# Sequence variants of a minibinder against HPr

The target is the bacterial phosphocarrier protein HPr.

Target sequence: MSRAERRVTVASPVGLHARPAARFVTAASEFDGEVRIARPSGASVPATSMLAVLALGVRCGEEIVITAEGEGAEELLDRLAEIAATP

Starting binder sequence: SLRMVPIRGGNFAIKVGNYVILYEKARNVYDVFDEKGHFVKEVRFPRPKTPLEAAKNAYKIMEELGVAPVSLKEFEKRMKKVAKEMKELDQ

Co-folded model of the target and the binder:
């Protein structure tokens, strides 16, 4: 079983909300495996839940931790990190 | 069902039917997504003076989408609790 973890600083000027959050959730939802996201000191939530991701309230310059379990986990984390870094 | 969450910065999100409605205070917009993150539409109203006024605008969007699950009175009652939580998040 492939398992990966990535710490990402959110660089989107608007944070992880609205359309960046939506793209993040869509990408996570297409993955065949478990994907979770957390603030560094917080409990993880499913990255496939739009409401849960929005509720984190992540702002530009804040860090998140993403974990993925399944085939292609590292490639998914590359894509999710890019979404978080793109305005 | 109807779920509502406060978000830092005077924002909130509502899950209702198959939609998520996000109010963004800084931009004064209401973005509508489906649960899988697909964008549906963006709605604008005059800038609300209070979180409850913002919530009433979101309720109009629920009515337009045909998914308002409770009366405006019941929705306002639930949103008053969320508005208090929004204030606490920004403390």
């Amino acid at each position: 079983m492939s398992r990966a973890e990535r710490r990402v600083t959110v660089a989107s000027p608007v944070g992880l909300h609205a359309r960046p959050a939506a793209r993040f959730v869509t990408a996570a939802s297409e993955f065949d495996g478990e994907v979770r996201i957390a603030r560094p000191s917080g409990a993880s939530v499913p990255a496939t839940s739009m409401l849960a991701v929005l509720a984190l309230g992540v702002r530009c310059g804040e860090e998140i931790v993403i974990t993925a379990e399944g085939e292609g986990a590292e490639e998914l984390l590359d894509r999710l990190a890019e979404i978080a870094a793109t305005p | 069902s109807l779920r509502m969450v406060p978000i830092r910065g005077g924002n909130f999100a509502i899950k209702v039917g198959n939609y998520v409605i996000l109010y963004e205070k800084a931009r004064n917009v209401y973005d509508v997504f489906d649960e899988k993150g697909h964008f549906v539409k963006e709605v604008r109203f005059p800038r609300p003076k209070t979180p409850l006024e913002a919530a009433k605008n979101a309720y109009k969007i629920m009515e337009e989408l045909g998914v308002a699950p409770v009366s405006l009175k019941e929705f306002e009652k639930r949103m008053k609790k969320v508005a208090k939580e929004m204030k606490e998040l920004d403390q």

All structures here are computed models, and the effects on binding are estimates that no experiment has tested.

## 1. I7S

I7S is expected to reduce affinity sharply relative to the starting design, which remains the current lead. In the binder's first strand, I7 rests against target L54. With serine, the binder cannot be placed reliably on HPr, probably because a small polar side chain cannot cover that hydrophobic spot.

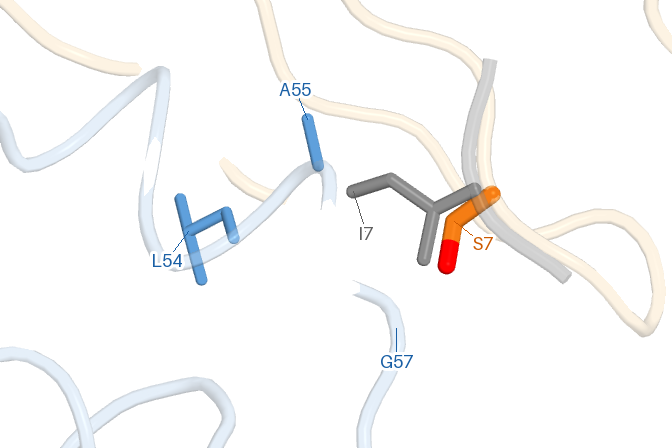
I7S overlaid on the earlier design's pose near target L54, A55 and G57, with the old side chain gray, the new one orange and target residues blue. In every panel, a dashed line is a polar contact in that particular model; the text counts only contacts that most of the models share.

## 2. R8Q + G37S

R8Q + G37S leaves predicted affinity about the same. At binder loop position 8, glutamine keeps the hydrogen bond to the backbone of target G57. It gives up a salt bridge to target E62 but removes a positive charge near target R39 and R59, effects that may cancel. In another loop, S37 meets target A22 and V25.

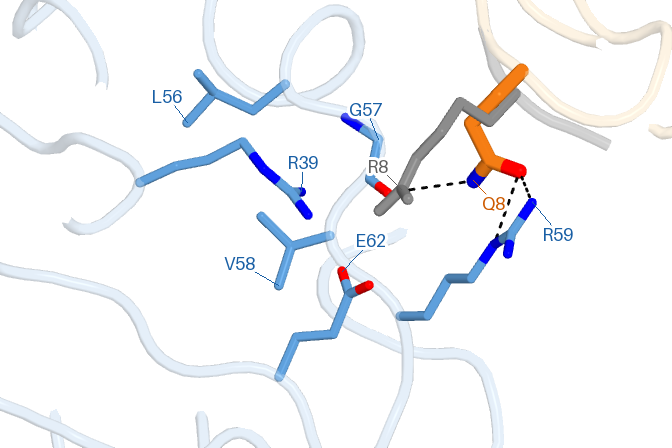
R8Q among target R39, G57, R59 and E62.

## 3. R3I

With R3I, the modelled interaction is essentially unchanged. Either side chain at this first-strand position lies against target L51, suggesting that arginine's hydrocarbon stem serves as well as isoleucine.

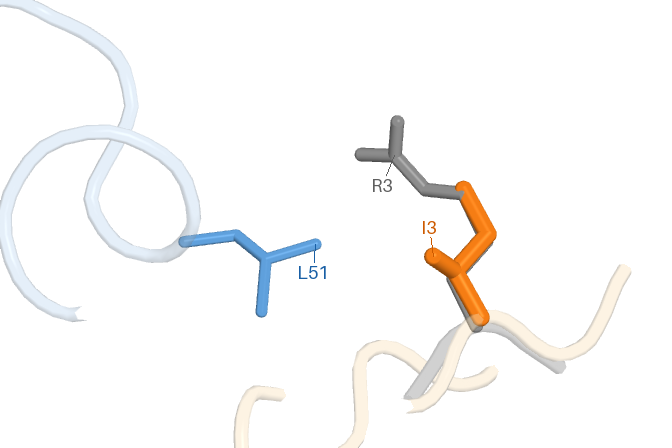
R3I beside target L51.

## 4. V5M

The modelled interaction gets weaker with V5M. This first-strand residue still touches target L51 and A55, but binder K15 loses contact with L51, and binder E24 loses its hydrogen bond to target H17. The longer methionine may disturb a fit that compact valine allows.

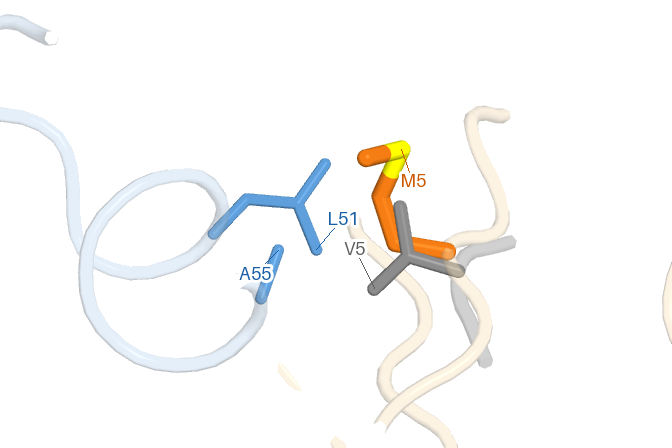
V5M beside target L51 and A55.

## 5. H38N

H38N makes no appreciable difference to predicted affinity. The binder's loop histidine only grazes target T26 and asparagine has no lasting partner, so the position appears to contribute little.

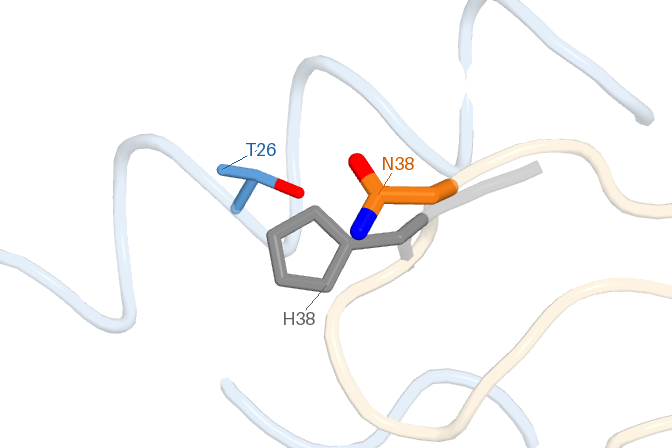
H38N near target T26.

## 6. D31E + E35L

D31E + E35L is expected to enhance affinity, and this variant becomes the current lead. In the fourth strand, D31 only brushes target A18, whereas the longer E31 forms a salt bridge with target R19. Loop residue L35 lightly touches target V25, T48 and M50, where E35 had no stable contact. Binder E24 loses its hydrogen bond to target H17. The salt bridge is a plausible source of the gain, but the mutations arrive together, so neither can take the credit.

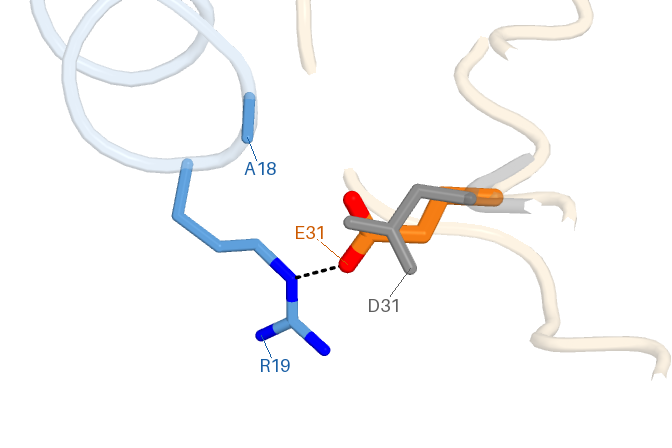
D31E beside target A18 and R19.

## 7. F33L

F33L makes the modelled interaction much weaker. From the fourth strand, the phenylalanine spans target A18, R19, A22 and M50, while leucine scarcely reaches M50. Binder N11 and V20 also lose contact with target H17 and M50, respectively, and the E31 salt bridge disappears. The broad ring seems to anchor the surrounding interface.

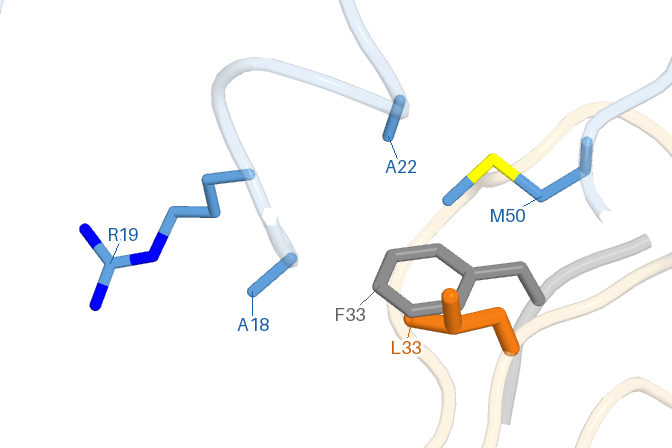
F33L among target A18, R19, A22 and M50.

## 8. L22Q

Reduced affinity is predicted for L22Q. In the third strand, L22 nestles against target H17, A18 and L54. Glutamine keeps the L54 contact and hydrogen-bonds to the A18 backbone, but both it and binder N11 lose H17. The new bond apparently cannot repay the lost nonpolar packing.

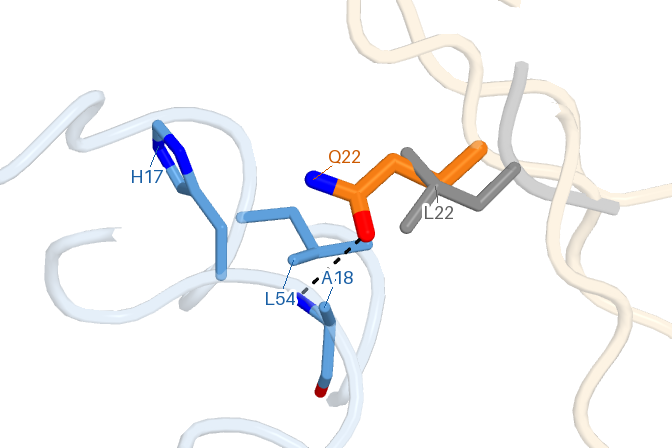
L22Q beside target H17, A18 and L54.

## 9. E31D + K36G

With E31D + K36G, the modelled interaction gets weaker. Shortening binder residue 31 removes the salt bridge to target R19, although E24 regains its hydrogen bond to target H17. In the binder loop, G36 still bonds to target T26 through its backbone, but the backbone-to-backbone link is gone. Either mutation could be responsible.

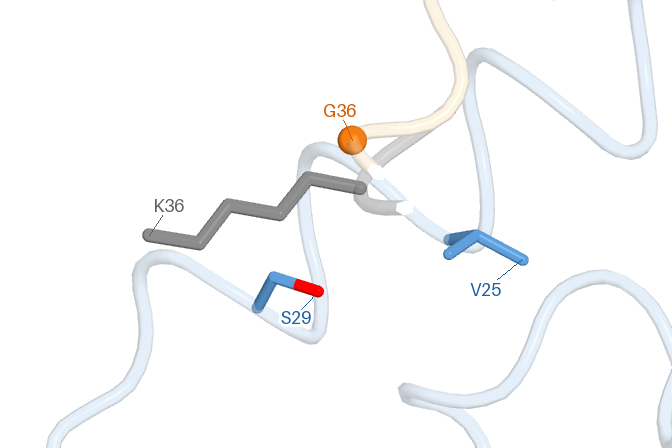
K36G near target V25 and S29.

## 10. R8Y + D90E

Predicted affinity holds roughly steady with R8Y + D90E. Tyrosine lies against target G57 and R59 and hydrogen-bonds to the backbone of target V14, shedding arginine's attraction and repulsion alike. Residue 90, in the binder's second helix, has no persistent target contact in either form.

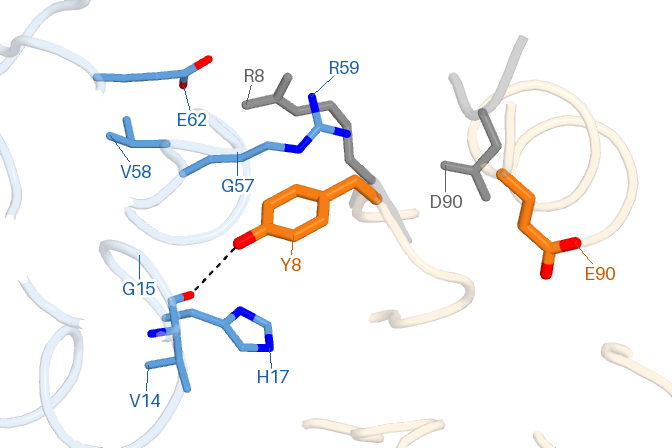
R8Y + D90E, with target V14, G57, R59 and E62 among the residues drawn.

## 11. K15V

K15V is expected to reduce affinity greatly. Both side chains touch target L51 from the second strand, so the contacts do not explain the drop. Short, branched valine may be a poor substitute for a flexible chain with a polar tip.

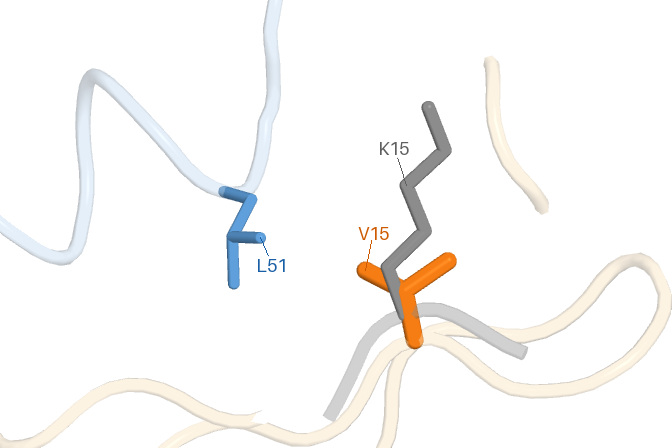
K15V beside target L51.

## 12. G37A

G37A has little effect on the modelled interaction. The loop glycine only skims target A22, T26 and M50, while alanine settles against A22 and V25. As with serine earlier, a small side chain seems to fit without clear benefit.

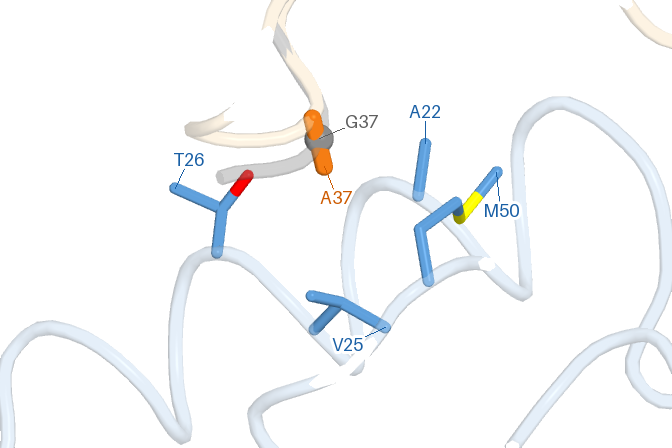
G37A among target A22, V25, T26 and M50.

## 13. R8P

R8P leaves expected affinity about level with the current lead. Proline touches target G57 but gives up arginine's other interactions, including the hydrogen bond and salt bridge. This suggests that they bring little net benefit so close to the target's own arginines.

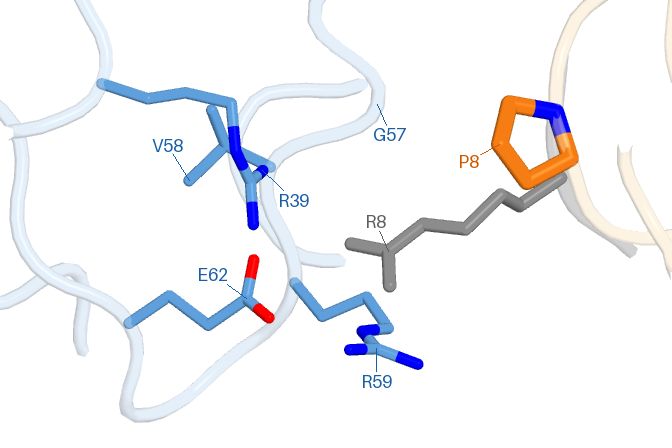
R8P among target R39, G57, R59 and E62.

## 14. G37L

G37L weakens the modelled interaction. Leucine reaches target A22, V25 and M50, but binder K36 loses a backbone hydrogen bond to target T26, and N11 parts from target H17. Since serine and alanine are tolerated, the extra bulk probably displaces the loop.

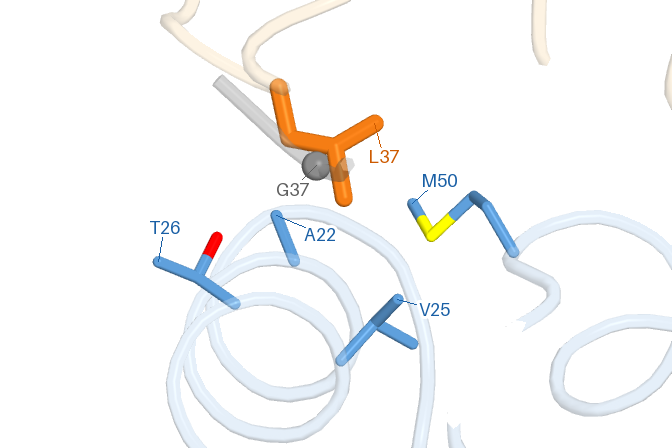
G37L among target A22, V25, T26 and M50.

## 15. L22K

A large reduction in affinity is predicted for L22K. Lysine retains target L54 but loses H17 and A18. Binder N11 also leaves H17, and both E31 and F33 disengage from target R19. This largely nonpolar site appears to accept a charge even less readily than neutral glutamine.

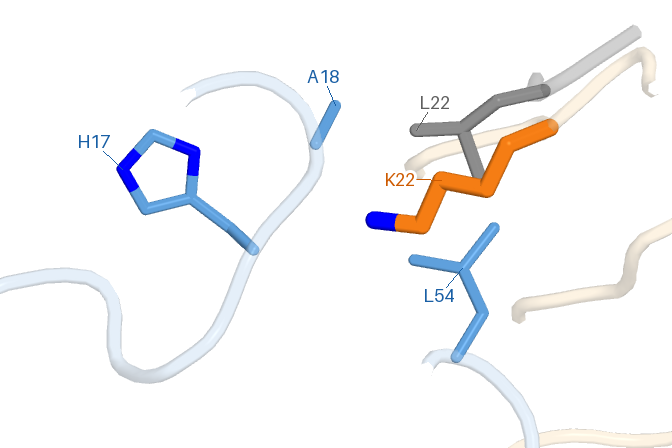
L22K beside target H17, A18 and L54.

## 16. D90L

D90L is expected to reduce affinity. Neither residue engages the target steadily, so contacts offer no explanation. Given that glutamate is tolerated, this end of the binder's second helix may prefer an acidic side chain.

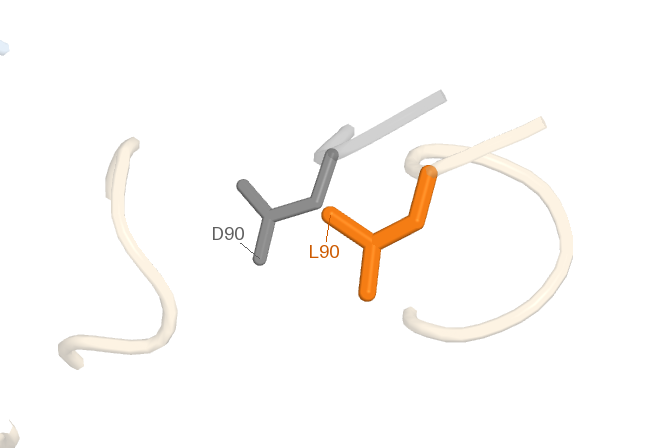
D90L, with the old binder overlaid on the new pose and no target residue close enough to draw.

## 17. R3M + I7A

The modelled interaction gets far weaker with R3M + I7A. In the current lead, these first-strand residues touch target L51 and L54, respectively, but the variant has no dependable binding pose. The results for R3I and I7S point toward the loss of I7, although this pair does not isolate it.

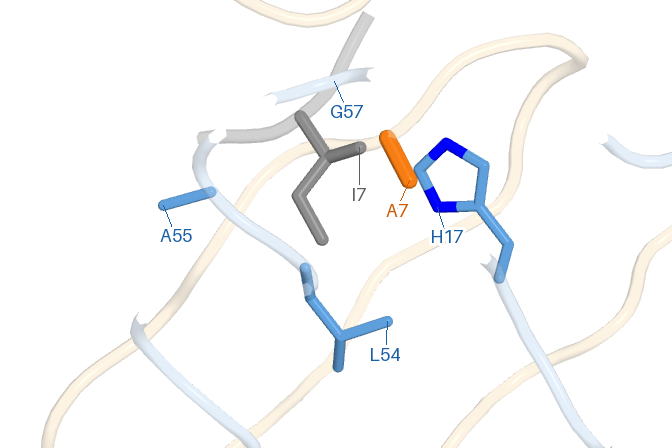
I7A near target H17, L54, A55 and G57.

## 18. A55G

A55G in the binder is expected to enhance affinity, and it joins D31E + E35L in the current lead. The position lies in the binder's first helix, where neither alanine nor glycine makes sustained contact with HPr. The contacts leave this gain unexplained.

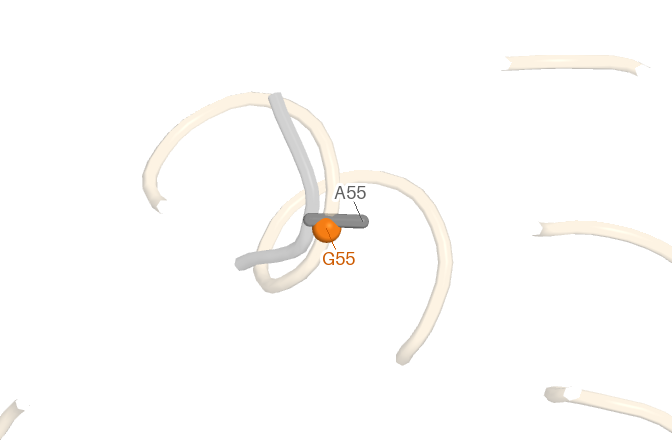
Binder mutation A55G, with no target residue close enough to draw.

## 19. K15E

With K15E, the modelled interaction gets stronger, and the mutation is carried forward. Glutamate touches target L51, just as lysine and valine do, so that contact cannot account for their order. Unlike valine, it keeps a flexible stem and polar tip, and its negative charge may suit the surroundings better than lysine's positive one.

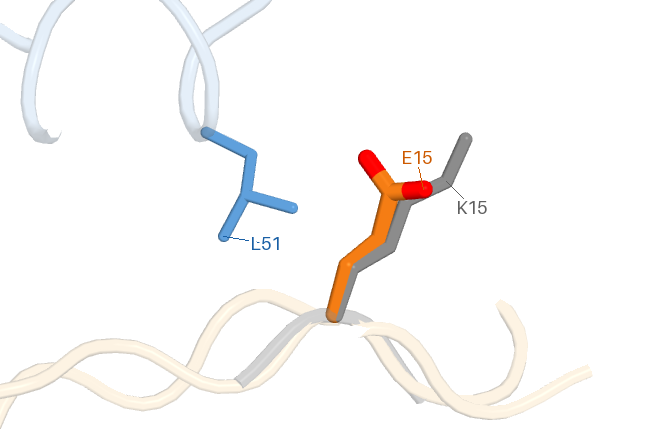
K15E beside target L51.

## The final design and what HPr favors

The best design carries K15E + D31E + E35L + A55G. Its interface is modelled with confidence, and its predicted interaction is far stronger than that of the starting design.

Final binder sequence: SLRMVPIRGGNFAIEVGNYVILYEKARNVYEVFDLKGHFVKEVRFPRPKTPLEAGKNAYKIMEELGVAPVSLKEFEKRMKKVAKEMKELDQ

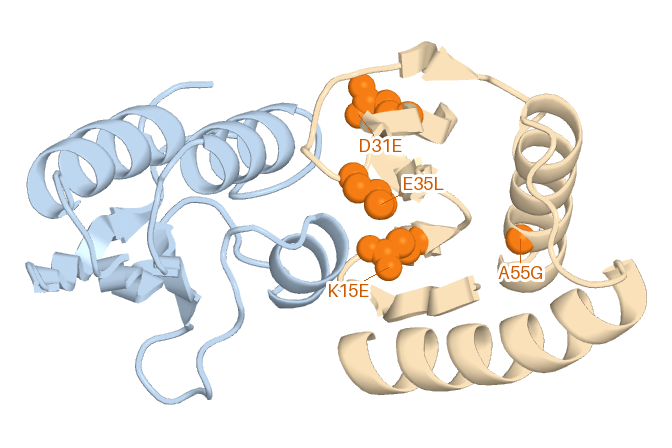
The final complex, with the target pale blue, the binder pale orange and side chains that differ from the start as orange spheres.

The predictions favor hydrophobic binder strands laid against the target's helices. Aromatic F33 covers target A18, R19, A22 and M50, with binder V20 also meeting M50. Binder I7 and L22 supply sizeable aliphatic groups around target L54, and compact V5 fits against target L51 and A55.

Around this core, the favored design has glutamates at binder positions 31 and 42 pairing with target R19, and the backbone of binder K36 bonded to target T26. The models also prefer glutamate at binder position 15 and glycine at 55, for reasons the contacts do not reveal. Binder positions 3, 8 and 38 appear more permissive.

The predictions argue against shrinking binder I7 or F33, making L22 polar or charged, lengthening V5, placing valine at 15, or placing leucine at 37 or 90. An added contact is not enough to raise predicted affinity, especially when it comes at the cost of existing ones.